# Substitutions in a nanobody against a DUF1318 domain-containing protein

The nanobody covers a largely helical surface of its target, a DUF1318 domain-containing protein. Methionine, alanine, isoleucine and valine side chains lie there alongside polar amides and charged lysine and glutamate.

Target sequence: MGGRLEEIDRLRDSGVVGEGNNGLLLNRSNSLSEEERKLIQNENEDRKIVMKGMAKAIVKINGLPDNESNIKQVMPQAIKQFVSVKREKAKSGWWIQDDDGKWYKK

Starting nanobody: QVQLQQSGGGLVQAGGSLRLSCAASGRTSSILATGWFRQAPGKEREFVGGIIRADGRTTYADSVRGRFTISRDDAKATVYLQMNSLKPEDTAVYYCATLYIVDFTTRISFEIIWGQGTQVTVSS

Structure prediction before any mutation:
């Protein structure tokens, strides 16, 4: 249980992986092992599920019909809020991608 | 976590106006959207209007469009429902509901929390 999160934190501590401006963990170097790459892929699949769920909840609470068109329209807002939370919770020293695609160290 | 406190209801004559407030406290930076709902006696709760935090976009039910306006004060973490040209059929308990991100240890999830409700009565 805690091992996966510890491994992802280690990758973020070292700067190999950073918080992307799209809500996903992004590879900042070419040094990921196959197992590390799969860990990041699994985390990103979970993040995509959460961001889509956030978009669906926004659609629902704002009285919009629950369909793919409305969900797609609010996805940018869901992503922006998800990114905002990840930036806020990032530890000092972790890498964050700004809105222009540039990396900075928190 | 987020807590909500509603205010502003009461009794008003048809054609009158009321302003409802939904004040959030706690981790208000985690709020994504706020919706207003109402429930008249013997009826299902229905959507009234909502606002998305990120861009301030508002939506309204057809029954209130043009009469009700949602606004916000980010500094006070408060969302308002301005109700003008009130009709007897607007009589209901009004609830605000806020969607927010919950920060559990290993995951990000979201919840909806409801205000306590405020009675609005429009006399003919």
């Amino acid at each position: 249980m805690g091992g996966r999160l510890e491994e992802i934190d280690r990758l973020r501590d070292s700067g190999v992986v950073g918080e992307g401006n799209n809500g996903l963990l992004l590879n900042r170097s070419n040094s990921l092992s196959e197992e590390e790459r799969k860990l990041i892929q699994n985390e990103n699949e979970d993040r995509k599920i959460v961001m889509k769920g956030m978009a669906k909840a926004i659609v629902k609470i704002n009285g919009l019909p629950d369909n793919e068109s409305n969900i797609k329209q609010v996805m940018p807002q869901a992503i922006k809020q998800f990114v905002s939370v990840k930036r806020e919770k990032a530890k000092s020293g972790w890498w964050i991608q700004d809105d222009d695609g540039k990396w900075y160290k928190k | 976590q987020v807590q909500l406190q509603q205010s502003g209801g009461g009794l008003v004559q048809a054609g009158g106006s009321l302003r409802l407030s939904c004040a959030a406290s706690g981790r208000t930076s985690s709020i994504l959207a706020t919706g207003w709902f109402r429930q008249a006696p013997g009826k299902e709760r229905e959507f009234v209007g909502g606002i998305i935090r990120a861009d301030g976009r508002t939506t309204y039910a057809d029954s209130v469009r043009g009469r009700f306006t949602i606004s916000r004060d980010d500094a006070k973490a408060t969302v308002y429902l301005q109700m003008n040209s009130l009709k007897p059929e607007d009589t209901a308990v009004y609830y605000c509901a806020t969607l927010y991100i919950v920060d559990f240890t290993t995951r990000i999830s979201f919840e909806i929390i409801w205000g306590q409700g405020t009675q609005v009565t429009v006399s003919s």

At the start, CDR3 lies across hydrophobic target residues such as M54, I61 and V85, while CDR1 and CDR2 form hydrogen bonds to target N62, Q77 and Q81. Numbering is sequential along each chain and follows no antibody scheme.

All structures and binding effects here are computed from modelled interfaces, not measured. Each step alters the incumbent, the best binder so far.

## Step 1: T106G

Introducing T106G into CDR3 raises predicted affinity, and the variant becomes the incumbent. Threonine rests against target L5, whereas glycine makes a backbone hydrogen bond to target K86. Binder R107 takes over the L5 contact, although binder D103 loses its salt bridge to target K89. Glycine's flexibility may let the loop settle more favorably.

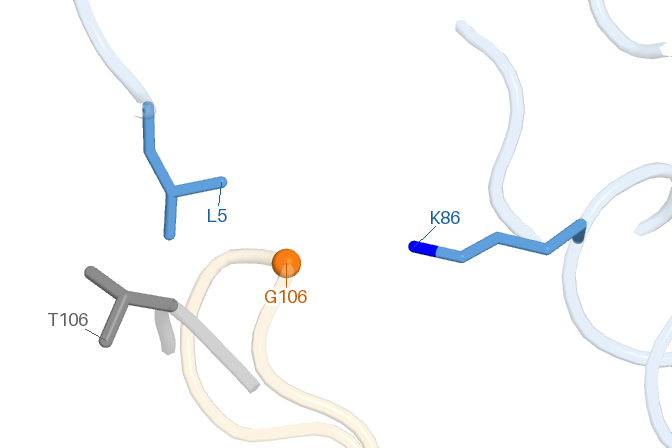
T106G near target L5 and K86, with the old side chain gray, the new residue orange and target residues blue. Dashes in these pictures mark polar contacts in a single prediction; only those that persist from model to model count as bonds in the text.

## Step 2: D55S

D55S makes predicted binding about the same, so the incumbent stays. Aspartate in CDR2 hydrogen-bonds to target Q77, which serine only grazes. That bond seems to contribute little.

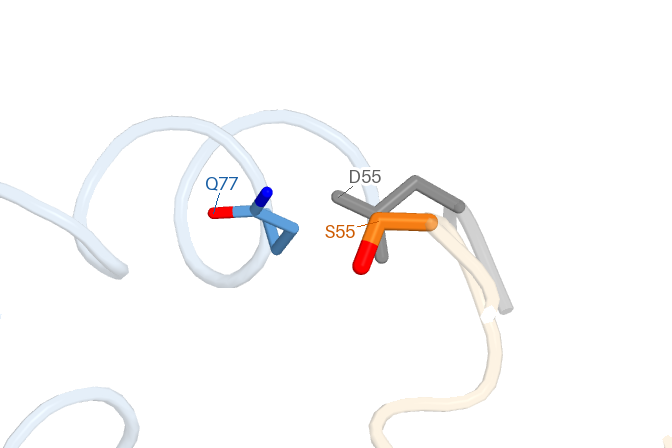
D55S beside target Q77.

## Step 3: I52V and F110L

Carrying I52V and F110L, the modelled complex appears less stable than the incumbent. Valine keeps the CDR2 contacts with target I58 and Q77. In CDR3, however, phenylalanine covers target G53, M54 and A57, while leucine retains only M54. Losing the broad ring is a plausible cost, though the pair is not separated.

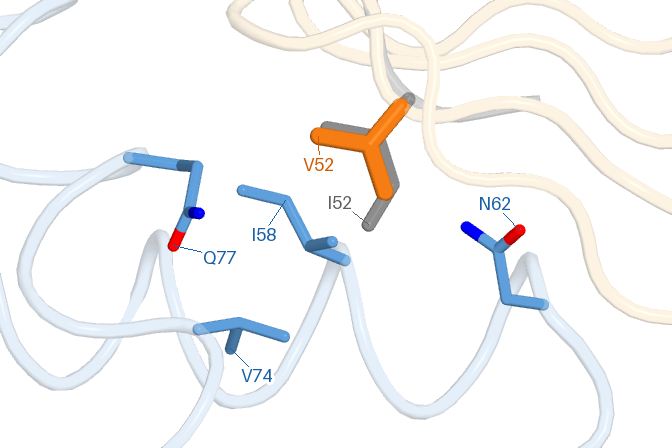
I52V among target I58, N62, V74 and Q77.

## Step 4: R57E

The R57E variant is predicted to bind less strongly. Arginine in CDR2 only skims target N62, L64, Q73 and V74, and glutamate only skims Q77. Charge reversal may matter, but these contacts do not explain the loss.

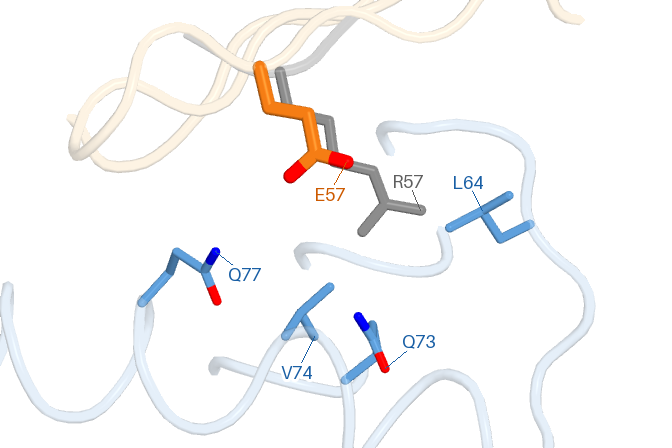
R57E near target L64, Q73, V74 and Q77.

## Step 5: S29Y, I31N, I101S and I108W

For S29Y, I31N, I101S and I108W together, the computed verdict is strongly detrimental. No reliable binding arrangement emerges. In the incumbent, I101 and I108 cover a hydrophobic patch including target M54, F82 and V85. Serine may underfill it and tryptophan overcrowd it, but the two CDR1 substitutions could also contribute.

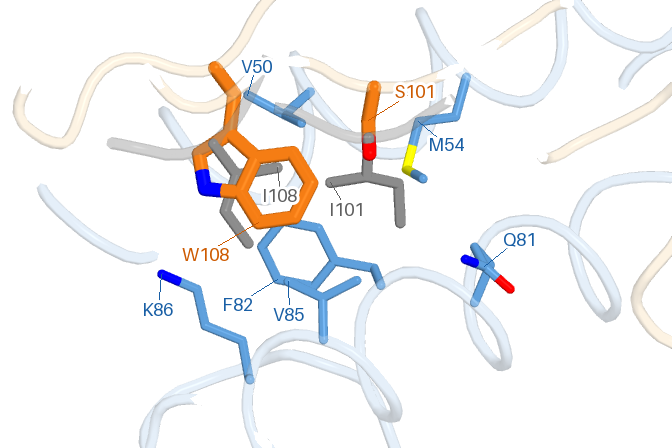
I108W and I101S with target V50, M54, Q81, F82, V85 and K86.

## Step 6: S30Y and A54L

Introducing S30Y and A54L raises predicted affinity, and both are carried forward. Serine in CDR1 has no lasting partner, whereas tyrosine lies against target V85 and E88 and hydrogen-bonds to E88. In CDR2, leucine trades alanine's contact with target Q77 for K80 and Q81. Binder D103 also regains its salt bridge. Both larger side chains plausibly help by extending the interface.

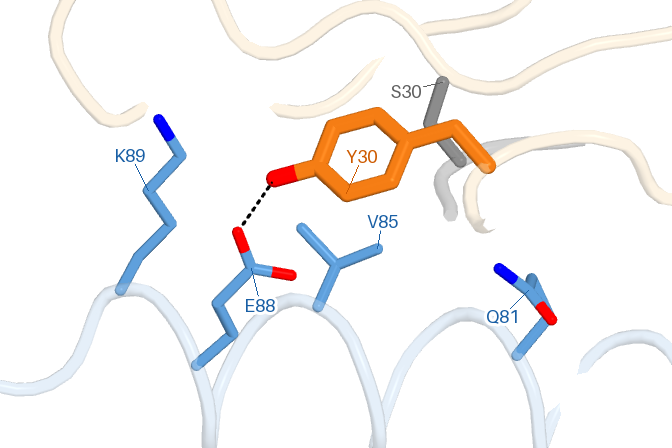
S30Y with target Q81, V85, E88 and K89.

## Step 7: T34L and R57N

T34L with R57N makes predicted binding much weaker. Binder position 34 shifts its faint contact from target I61 to N62, and position 57 keeps only a faint contact with N62. Such marginal changes leave the large drop unexplained.

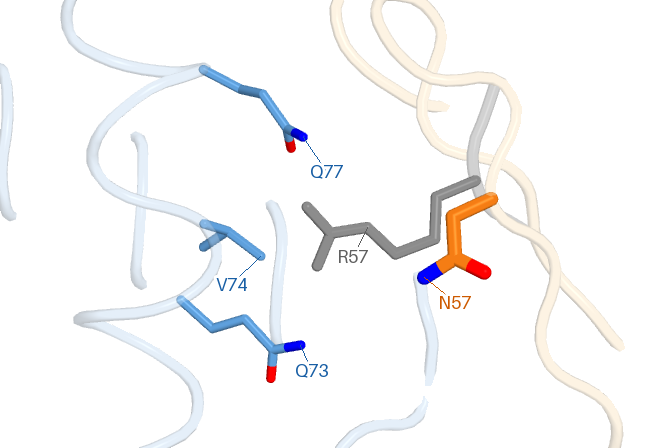
R57N near target Q73, V74 and Q77.

## Step 8: G35A and S109A

With G35A and S109A, the modelled complex appears about as stable as the incumbent, which stays. The added methyl at binder position 35 meets target I61, but binder A97 loses its contact there, suggesting an even exchange. Binder position 109 gives up only a glancing contact with target V50.

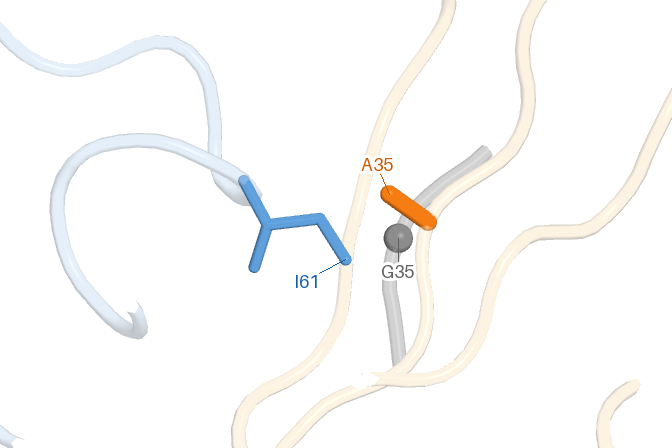
G35A beside target I61.

## Step 9: L32V, L99V, I101L and G106N

The variant with L32V, L99V, I101L and G106N is expected to bind less strongly. Binder V32 no longer reaches target M54, V99 exchanges target I58 for I61, and L101 keeps the same partners. Binder N106 lacks glycine's backbone bond to target K86. The losses at M54 and K86 are both reasonable suspects.

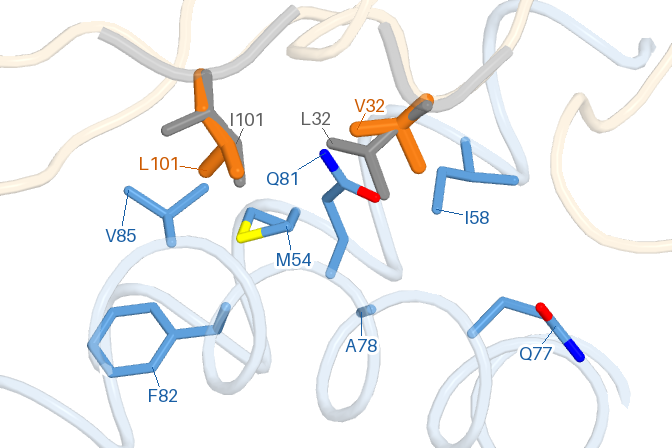
I101L and L32V with target M54, I58, Q81, F82 and V85.

## Step 10: G50L and T98F

The prediction for G50L with T98F is strongly detrimental. The variant cannot be placed on the target with confidence. Binder G50 and T98 hardly reach target N62 and I61, respectively, so the added bulk may disturb the nanobody's own shape or its approach.

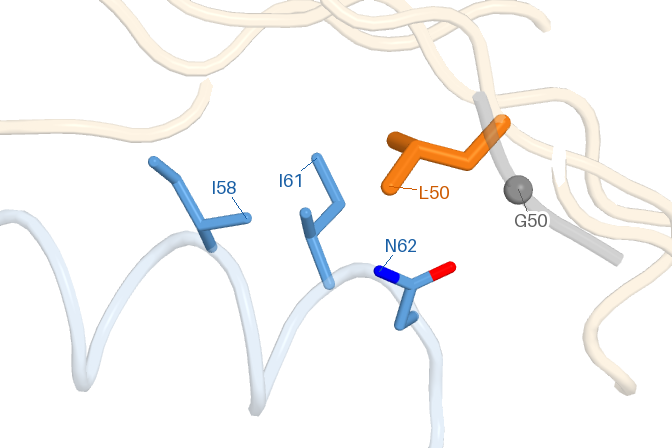
G50L near target I58, I61 and N62.

## Step 11: S29G, Y30I, L32V and F110M

Introducing S29G, Y30I, L32V and F110M sharply lowers predicted affinity. Each position loses something: the hydrogen bonds to target Q81 and E88, and the packing against target M54 and A57, respectively. Binder I51 also loses its backbone bond to target N62. The damage may be cumulative.

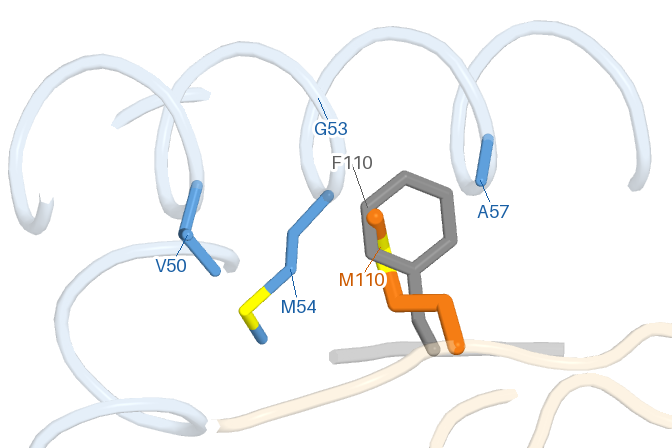
F110M with target V50, G53, M54 and A57.

## Step 12: Y30E, R57S, G106A and I108P

Y30E, R57S, G106A and I108P make predicted binding far weaker. Without a trustworthy model of this complex, we reason from the old contacts. Glutamate would put negative charge near target E88, and alanine and proline could restrict the CDR3 backbone beside target K86.

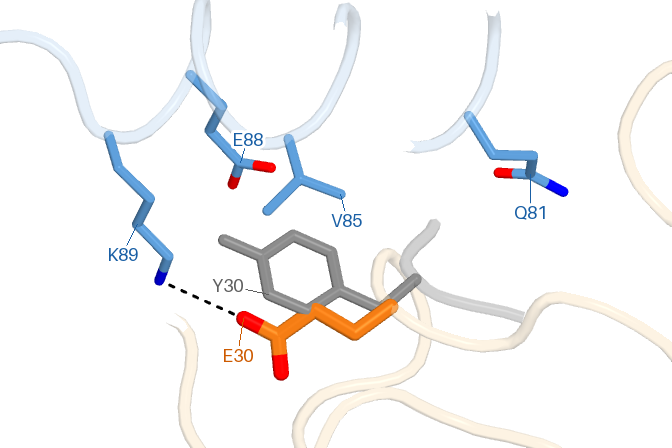
Y30E with target Q81, V85, E88 and K89.

## Step 13: I52N and S109L

Carrying I52N and S109L, the modelled complex appears about as stable as the incumbent, and neither is kept. Asparagine replaces packing against target I58 and Q77 with a hydrogen bond to Q77, so this site seems to tolerate either chemistry. Binder L109 finds no consistent partner.

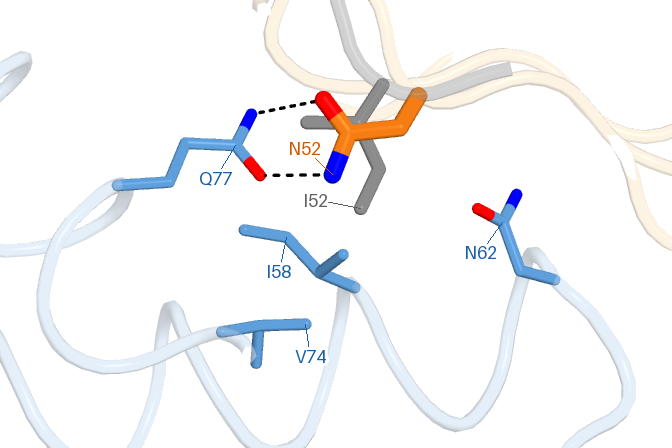
I52N among target I58, N62, V74 and Q77.

## Step 14: A33V

The A33V variant is predicted to bind far less strongly. Alanine in CDR1 just brushes target I61 and N62, while valine presses against I58 and I61. Meanwhile, binder I51 loses its backbone bond to target N62, and binder A97 leaves target I61. The branched side chain may wedge apart a close fit.

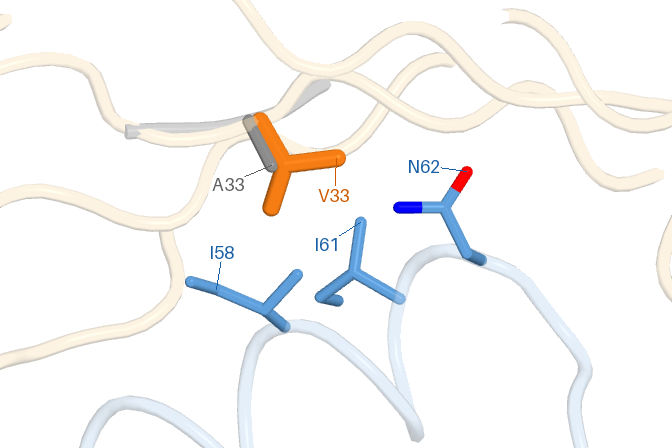
A33V with target I58, I61 and N62.

## Step 15: A33S, L99A, R107Y and F110Y

For A33S, L99A, R107Y and F110Y, the computed verdict is beneficial, and all four enter the incumbent. Serine reaches target I58 and I61 as valine does, but also hydrogen-bonds to N62 and preserves the bond from binder I51. A small polar group appears to suit this spot.

In CDR3, A99 keeps target A57 but releases I58, and Y110 covers the same surface as phenylalanine. Binder Y107 stays on target L5, shedding both a salt bridge to target E43 and a like-charge approach to target R4. No single substitution can claim the gain.

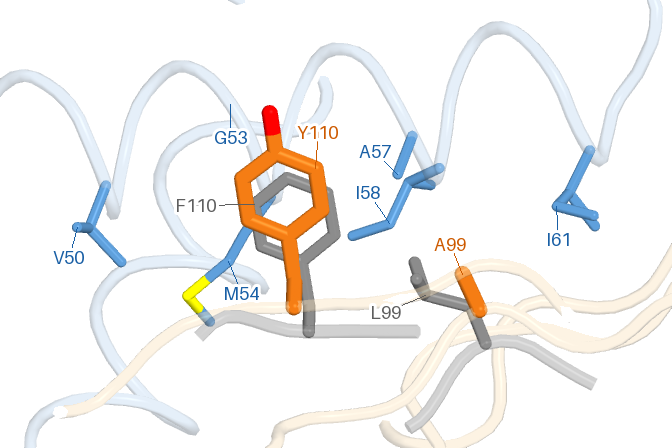
F110Y and L99A with target G53, M54, A57, I58 and I61.

## Step 16: R53S

Introducing R53S leaves predicted affinity roughly unchanged, and the incumbent stands. Arginine in CDR2 scarcely reaches target Q81, and serine has no stable contact. The backbone bond from binder S29 to Q81 also disappears, at little apparent cost.

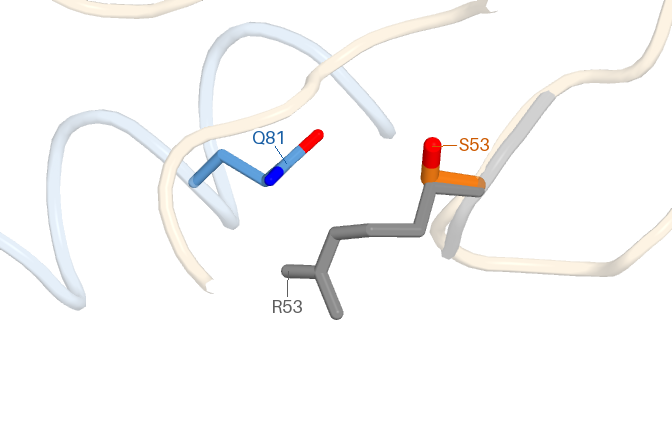
R53S near target Q81.

## Step 17: D103E and Y107R

D103E with Y107R makes predicted binding stronger, giving a new incumbent. The longer glutamate keeps the salt bridge to target K89 and adds packing against target V85. Arginine restores the bridge to target E43, along with the potentially repulsive approach to target R4. Either substitution could supply the gain.

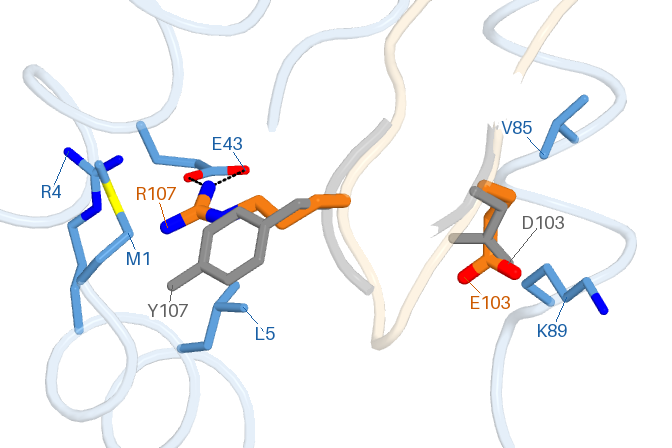
Y107R and D103E with target R4, L5, E43, V85 and K89.

## Step 18: S29T and R107Y

The variant with S29T and R107Y is expected to bind about as strongly, so the incumbent remains. Threonine turns a light contact with target Q81 into a backbone hydrogen bond. Tyrosine loses arginine's charge interactions and lies against target M1 and L5. This hints that D103E matters more in step 17, although S29T could mask a loss.

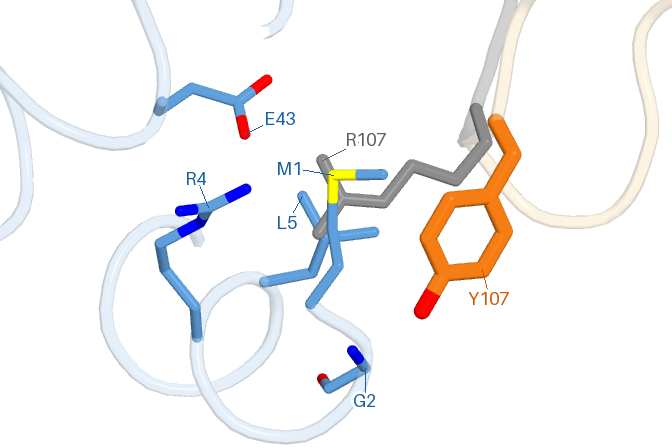
R107Y with target M1, R4, L5 and E43.

## The resulting design

The best design comes from step 17 and is predicted to bind far better than the start, with a confidently modelled interface. It carries S30Y, A33S, A54L, L99A, D103E, T106G and F110Y.

Final nanobody: QVQLQQSGGGLVQAGGSLRLSCAASGRTSYILSTGWFRQAPGKEREFVGGIIRLDGRTTYADSVRGRFTISRDDAKATVYLQMNSLKPEDTAVYYCATAYIVEFTGRISYEIIWGQGTQVTVSS

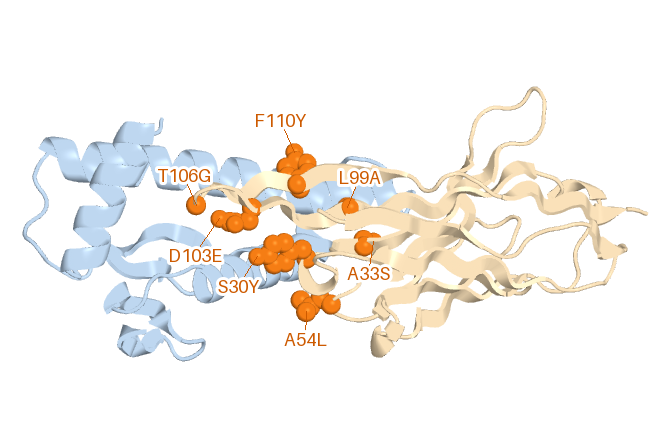
The whole final complex, with the target pale blue, the binder pale orange and side chains that differ from the start as orange spheres.

## What this target wants from a binder

The predictions favor hydrophobic cover over target M54, I58, F82 and V85, supplied by binder L32, I101 and I108, with an aromatic ring at binder position 110 across target G53, M54 and A57. Around this core, they favor binder Y30 facing target E88, L54 beside target K80, E103 pairing with target K89, and a flexible G106 next to target K86. Near target I61 and N62, binder position 33 does best small, with serine offering a hydrogen bond. Most of these preferences are inferred from combined substitutions.

Binder positions 52, 53, 55, 107 and 109 appear more tolerant. The clearest things to avoid are valine at 33 and glutamate at 57, each unfavorable alone. With less certainty, the predictions also discourage added bulk at binder positions 34, 50 and 98, serine at 101, tryptophan or proline at 108, and removing the rings at 30 and 110.